Q: The site features an arginine on a beta strand, with helices nearby. It belongs to an NAD-dependent epimerase/dehydratase domain-containing protein from Chloroflexota, and the sequence may be just one domain.
Target: MQHARTFESFESRRIVSINVEGTANMLELARKVQVARFVYVSSVGVYEGLGSQGETLTEGTPLHPRQLYNATKYASELITHRCGEAHGFVAAVARLG
Starting 65-residue minibinder: MSLKLTPISLLFKKKISSEEHKKIVRKRLNKKHAEIGIKAIEILEKETGEKKFDKIIIFLGSHLL

A model of the two together, with the target as the first chain:
């Protein structure tokens, strides 16, 4: 898959490294120090493409971010929740503007 | 290290109040990071119904300041 293998710019690789790999690294730290609570600071940008027609957006609204930054924030949210479930600590996501 | 921003780590041996966590965040961090940290602690209060915590990590990723 050509497009799946081509992060053409250094900035694209940095965004993925910081947001996704960085999240995984922090969750491993959280596991090692046995935090009770982990908060991932996400972005309202994960709602990209939604709400423009007045529809109500909730935590359960299916998300389809198209921009890389927004996609990596959403991916990090999913990773955070899965790791919290797997390791028995409470994981919260804060979508801030 | 692949992180752009340092996480906000609040790691104590026993539970302290969320107000104490917020004081520490205000004292340790610049204004923008402190604001984010305080909002994250308030979200934890709301979602858990708890006002005391011992170990919290708040990770921002590449979220801007």
């Amino acid at each position: 898959m050509q497009h799946a293998r081509t992060f053409e710019s250094f900035e694209s690789r940095r965004i993925v490294s910081i947001n996704v790999e960085g999240t995984a690294n922090m969750l491993e730290l959280a596991r090692k120090v046995q935090v009770a609570r982990f908060v991932y600071v996400s972005s309202v940008g994960v709602y990209e493409g939604l709400g423009s027609q007045g529809e109500t957006l909730t935590e359960g609204t299916p998300l389809h971010p198209r921009q890389l930054y927004n996609a990596t924030k959403y991916a990090s949210e999913l990773i955070t929740h899965r790791c919290g479930e797997a390791h028995g600590f409470v994981a919260a996501v804060a979508r801030l503007g | 290290m692949s992180l752009k921003l340092t996480p906000i780590s609040l790691l104590f041996k026993k539970k302290i109040s969320s107000e104490e966590h917020k004081k520490i965040v205000r004292k340790r961090l610049n204004k923008k990071h402190a604001e984010i940290g305080i909002k994250a602690i308030e979200i934890l209060e709301k979602e858990t119904g708890e006002k005391k915590f011992d170990k919290i990590i708040i990770f921002l990723g590449s979220h801007l300041l």
How do they meet?

A: The binder's strand around Ile57 and Phe59 pairs with the target's strand from Arg37 to Val41, and a binder helix lies against the target's sheet. All structures and binding effects here are model predictions, and experiments might show otherwise.

Q: What happens with glutamate in place of the binder's Ile58 and phenylalanine in place of His63?

A: The design scores far below the start, with no reliable bound structure. Ile58 originally rests on the target's Val39, and His63 on its Val41. A charge beside valine is plausibly costly, though either mutation could be responsible.

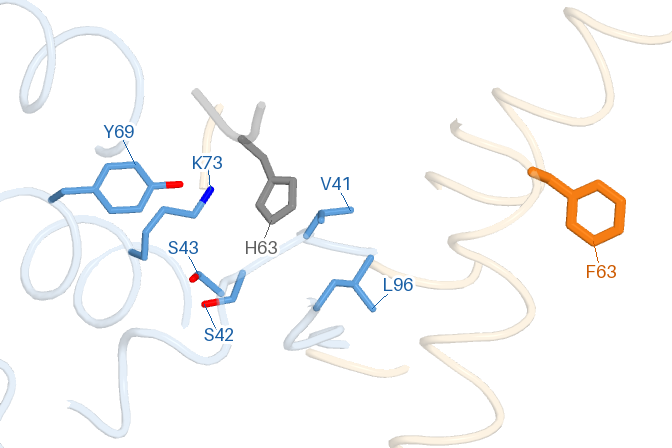
Phenylalanine in place of His63, overlaid on the earlier pose near Val41, Tyr69 and Lys73, with the old side chain gray, the new one orange and target residues blue. Throughout, dashed lines are the polar contacts of just the one model drawn; the text counts only contacts that most of the models share.

Q: And methionine in place of Leu3, with tyrosine in place of both Lys4 and Phe53?

A: This is a poorer predicted binder than the start, and its placement is uncertain. Before mutation, Leu3 grazes the target's Ile18, Lys4 has no stable partner, and Phe53 lies against the target's Arg37. Those contacts don't single out a cause.

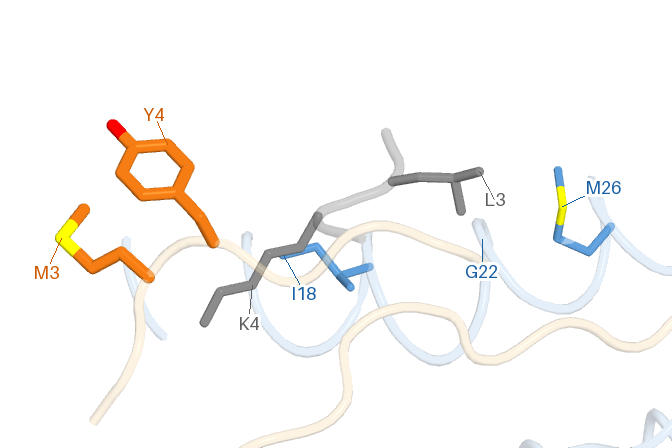
Methionine in place of Leu3 and tyrosine in place of Lys4, overlaid on the earlier pose near target Ile18, Gly22 and Met26.

Q: What about alanine in place of Ser9 and leucine in place of Ile56?

A: The pair is predicted to improve binding and becomes the running best. Ala9 gains contact with the target's Met26, and Leu56 settles against its Arg37, which isoleucine only brushes. Both may offer better nonpolar packing. Elsewhere, the binder gains contacts with the target's Tyr69, while its helix loses some with Val39 and Val41.

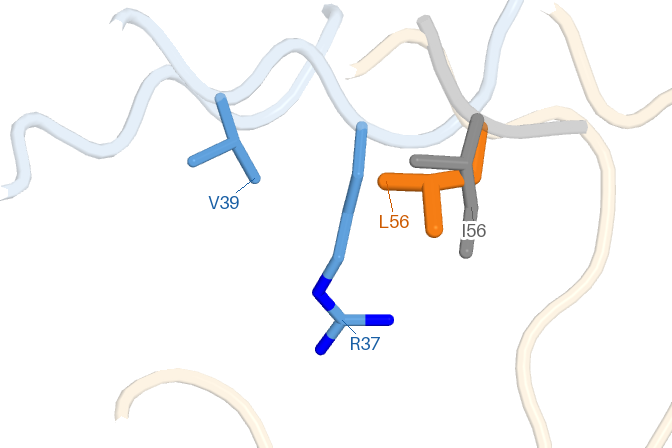
Leucine in place of Ile56, beside target Arg37 and Val39.

Q: On that background, lysine in place of Thr48 and leucine in place of Phe53?

A: The result scores far below the running best, without a dependable pose. Thr48 sits at the fringe of the target's Arg37, so lysine might bring repulsion, while leucine removes the ring lying against that arginine.

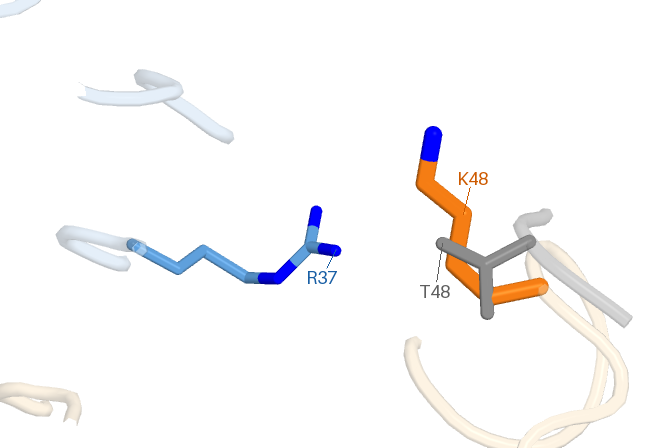
Lysine in place of Thr48, near target Arg37.

Q: How about leucine in place of Lys55, aspartate in place of Leu56 and glutamine in place of Phe59?

A: Together they are predicted to impair binding severely, and no clear complex emerges. The original residues line the paired strand, with Phe59 reaching the target's Gly22, Thr23, Met26, Phe38 and Tyr40. Polar replacements at 56 and 59 probably sacrifice packing, and aspartate also favors strands poorly.

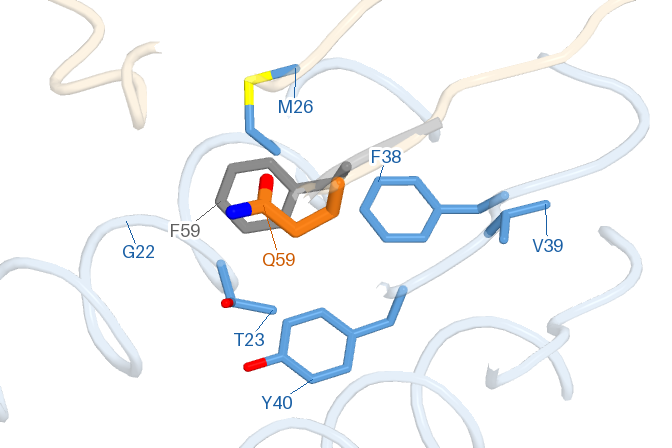
Glutamine in place of Phe59, among target Gly22, Thr23, Met26, Phe38 and Tyr40.

Q: Glycine in place of Ala9, and leucine in place of Phe59?

A: That makes a poorer predicted binder. Gly9 loses the target's Met26. Leu59 keeps its backbone hydrogen bonds to the target's Val39 and Val41 but no longer reaches Gly22. Both smaller residues may leave space unfilled.

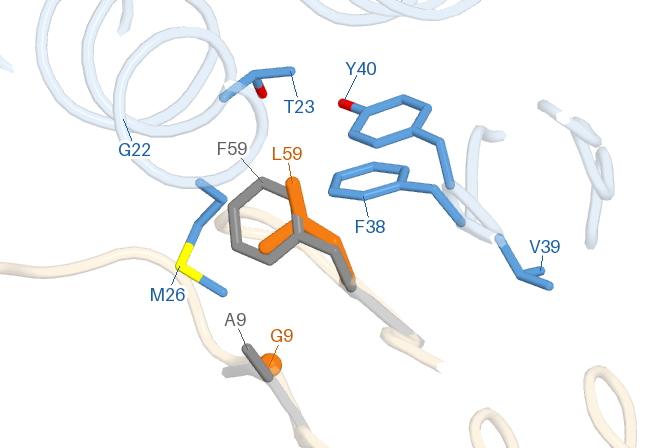
Leucine in place of Phe59 and glycine in place of Ala9, near target Gly22, Met26 and Phe38.

Q: What do glutamine in place of Leu11 and aspartate in place of Leu44 do?

A: They are predicted to impair binding greatly, leaving the pose unresolved. Leu11 skims the target's Val33 and Val35, while Leu44, on the binder's helix, covers its Arg37 and Val39. Aspartate could in principle pair with arginine, but losing nonpolar cover may matter more.

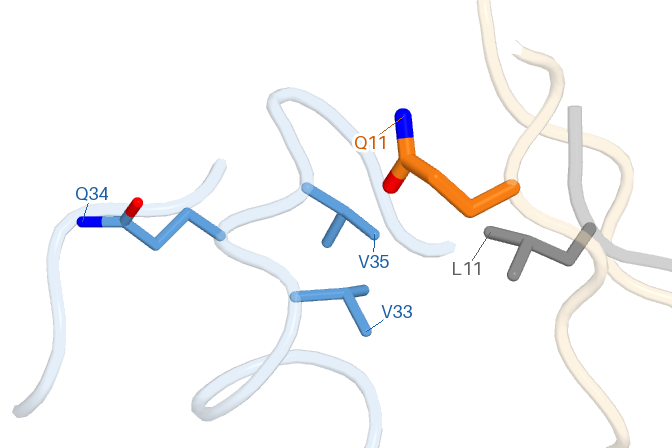
Glutamine in place of Leu11, overlaid on the earlier pose near target Val33, Gln34 and Val35.

Q: Take isoleucine in place of Phe59, phenylalanine in place of Leu60 and asparagine in place of His63.

A: This design scores far below the running best and cannot be placed reliably. It removes the Phe59 ring and enlarges Leu60, which meets the target's Val41 and hydrogen-bonds through its backbone to Lys73. A shape mismatch is plausible. His63 has only glancing contacts beforehand.

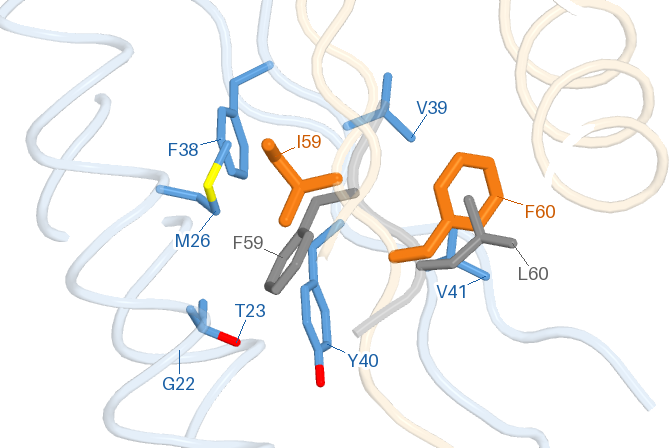
Isoleucine in place of Phe59 and phenylalanine in place of Leu60, near target Met26, Tyr40 and Val41.

Q: And asparagine in place of His63 with valine in place of Thr6?

A: It is a poorer predicted binder, though it retains a pose. Position 6 has no lasting target contact either way. Asn63 gives up histidine's light touches around the target's Val41 and Leu96, and the neighboring binder backbone loses hydrogen bonds to Lys73 and Tyr69. Histidine may help seat this segment.

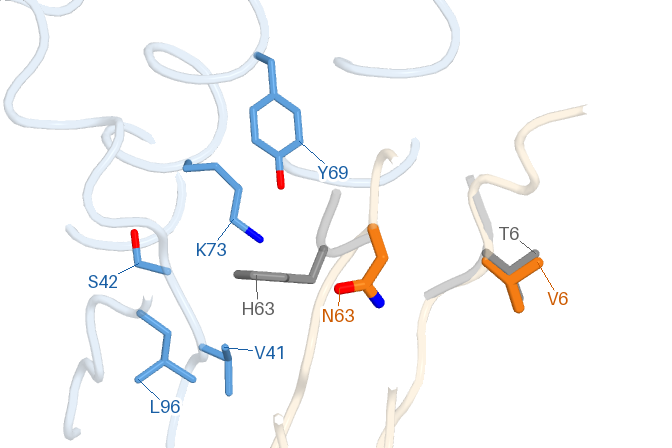
Asparagine in place of His63 and valine in place of Thr6, with target Val41, Tyr69, Lys73 and Leu96.

Q: What of serine in place of Lys4, asparagine in place of Lys13 and alanine in place of Ser62?

A: The trio scores above the running best and replaces it. Positions 4 and 13 stay clear of the target. Ser62 hydrogen-bonds to the target's Asn19 and Tyr69, whereas Ala62 nestles against its Ile18 and bonds through the backbone to Asn19 and Lys73. A methyl may suit that spot, though its effect isn't isolated. The backbone of the binder's Leu5 also gains a hydrogen bond to the target's Arg14.

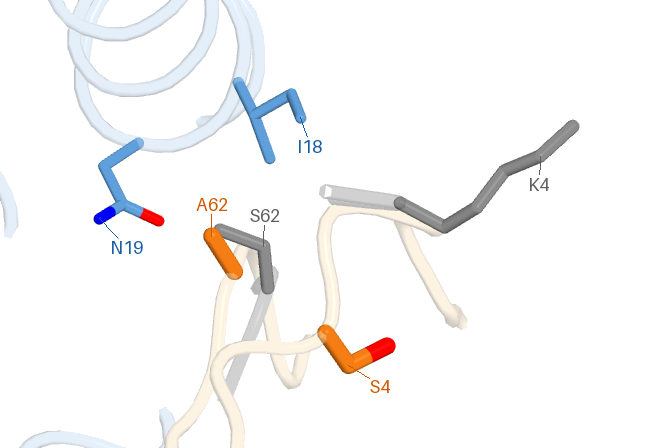
Alanine in place of Ser62 and serine in place of Lys4, with target Ile18 and Asn19.

Q: Serine in place of the binder's Asn30, and phenylalanine in place of Leu64?

A: This is a better predicted binder, and both mutations carry forward. Position 30 remains off the interface. Phe64 keeps leucine's contact with the target's Tyr69, while the backbone hydrogen bond to that tyrosine shifts from binder position 64 to Ala62. Ring against ring may be the better fit.

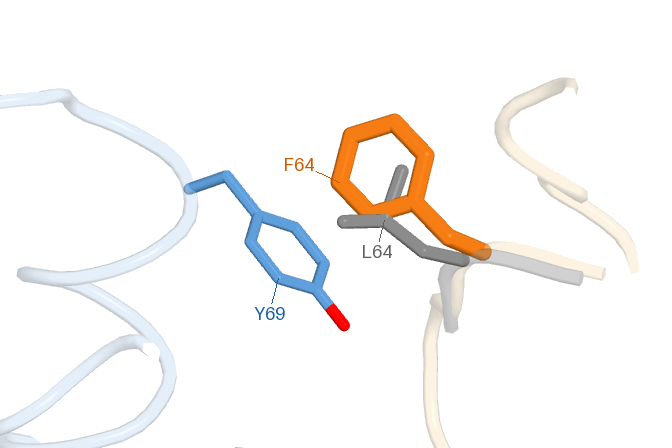
Phenylalanine in place of Leu64, beside target Tyr69.

Q: How does alanine in place of Leu5 fare, with valine in place of Ile36?

A: It scores far below the running best. Ala5 retains the backbone bond to the target's Arg14 but loses leucine's packing against Arg14 and Ile18. The binder's Leu3 also leaves the target's Ile15 and Tyr69. Val36 still reaches the target's Leu96, so the shortened position 5 is the likelier cause.

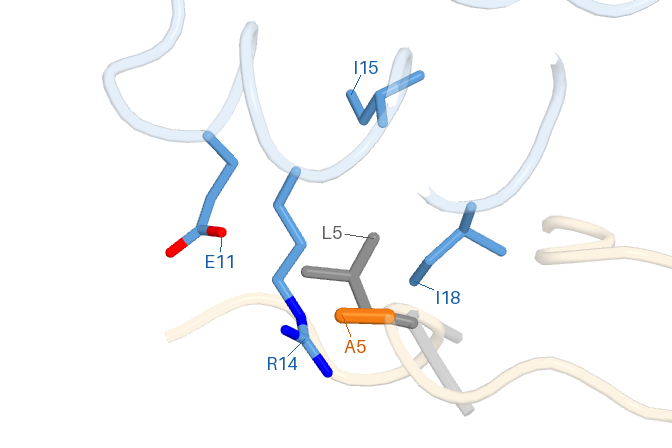
Alanine in place of Leu5, near target Arg14, Ile15 and Ile18.

Q: Isoleucine in place of Lys55, and tryptophan in place of Phe64?

A: The predicted binder is much poorer. Ile55 preserves strand pairing but cannot make lysine's hydrogen bond to the backbone of the target's Val33. Trp64 still meets the target's Tyr69. The lost bond or the bulkier ring could contribute.

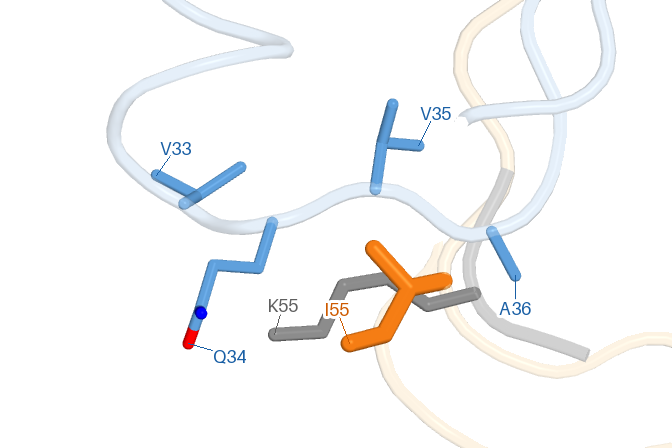
Isoleucine in place of Lys55, near target Val33, Val35 and Ala36.

Q: And isoleucine in place of Leu5, with leucine in place of Ala9?

A: These are predicted to impair binding sharply. Ile5 touches the target's Arg14 but loses both the backbone bond to it and the contact with Ile18, perhaps because it branches closer to the backbone. Leu9 still meets the target's Met26, but the binder's Ile57 no longer does, which may reflect crowding.

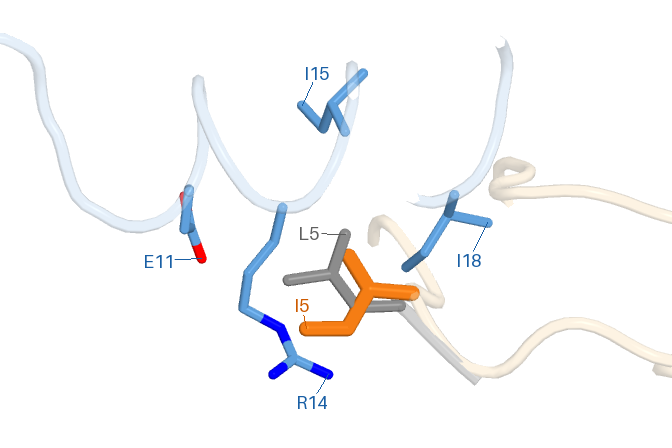
Isoleucine in place of Leu5, near target Arg14, Ile15 and Ile18.

Q: What about leucine in place of Ile57 and tyrosine in place of Phe64?

A: The design scores above the running best and takes over. Leu57 keeps the strand pairing and the target's Leu29, Ala30 and Phe38, while dropping Met26 and Val35. Tyr64 stays against its Tyr69. The binder's Leu11 and His63 gain the target's Val33 and Leu96, respectively, but its Phe59 loses Phe38. These trades don't clearly explain the gain.

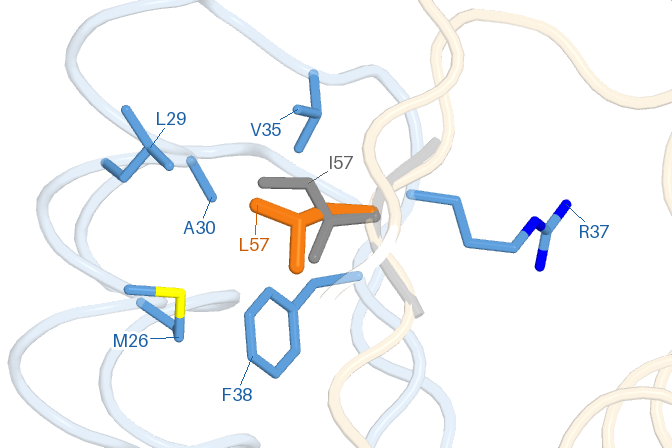
Leucine in place of Ile57, among target Leu29, Ala30, Val35 and Phe38.

Q: Aspartate in place of Leu5, tryptophan in place of Ile43 and glutamate in place of Ala62?

A: This is a far poorer predicted binder, with no trustworthy pose. Leu5 and Ala62 both flank the target's Ile18, where charges are probably unwelcome. Tryptophan may also be too large for the place Ile43 occupies against the target's Ala94 and Leu96.

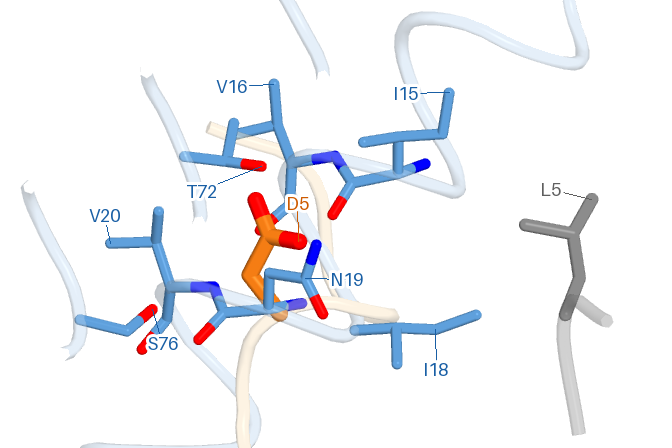
Aspartate in place of Leu5, overlaid on the earlier pose near target Ile15, Ile18 and Asn19.

Q: And glutamine in place of Leu5 with glutamate in place of Ile58?

A: The pair scores far below the running best, and the bound arrangement is undefined. Polar groups replace the hydrocarbon against the target's Arg14, Ile18 and Val39. This echoes earlier losses at both binder positions, although neither is ever mutated alone.

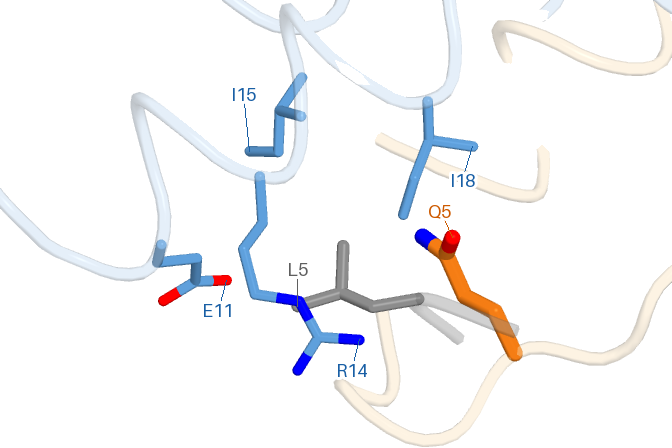
Glutamine in place of Leu5, overlaid on the earlier pose near target Arg14, Ile15 and Ile18.

Q: Which design is best overall?

A: The one that adds Leu57 and Tyr64 to Ser4, Ala9, Asn13, Ser30, Leu56 and Ala62. It scores far above the start, with a confidently modelled interface.
Final sequence: MSLSLTPIALLFNKKISSEEHKKIVRKRLSKKHAEIGIKAIEILEKETGEKKFDKLLIFLGAHYL

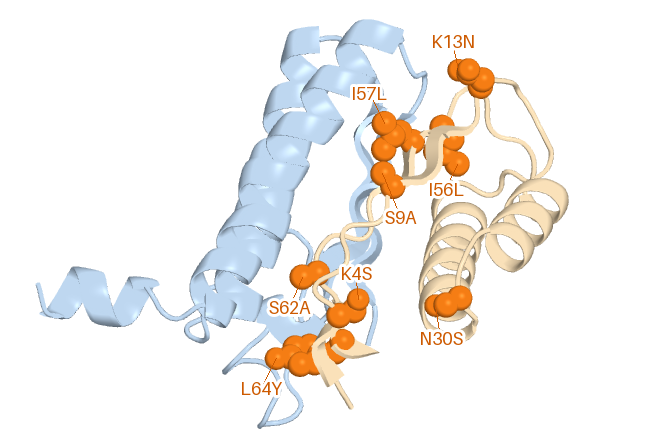
The final complex, with the target pale blue, the binder pale orange and side chains that differ from the start as orange spheres.

Q: What does this target want from a binder?

A: The predictions favor backbone pairing from binder positions 55 to 59 along the target's Ala36 to Val41. That stretch carries lysine at 55 for the target's Val33 backbone, nonpolar side chains at 56 to 58, and phenylalanine at 59 against the helix bearing Gly22 and Met26.

Around it, they favor binder Leu44 and Phe53 over the target's Arg37, Leu5 and a small Ala62 beside its Ile18, alanine at 9, histidine at 63, and phenylalanine or tyrosine at 64 against its Tyr69.

They disfavor charged or polar replacements on these nonpolar patches, shortening or rebranching Leu5, and tryptophan at 43 or 64. Since the mutations always come in groups, each single-position preference remains an inference.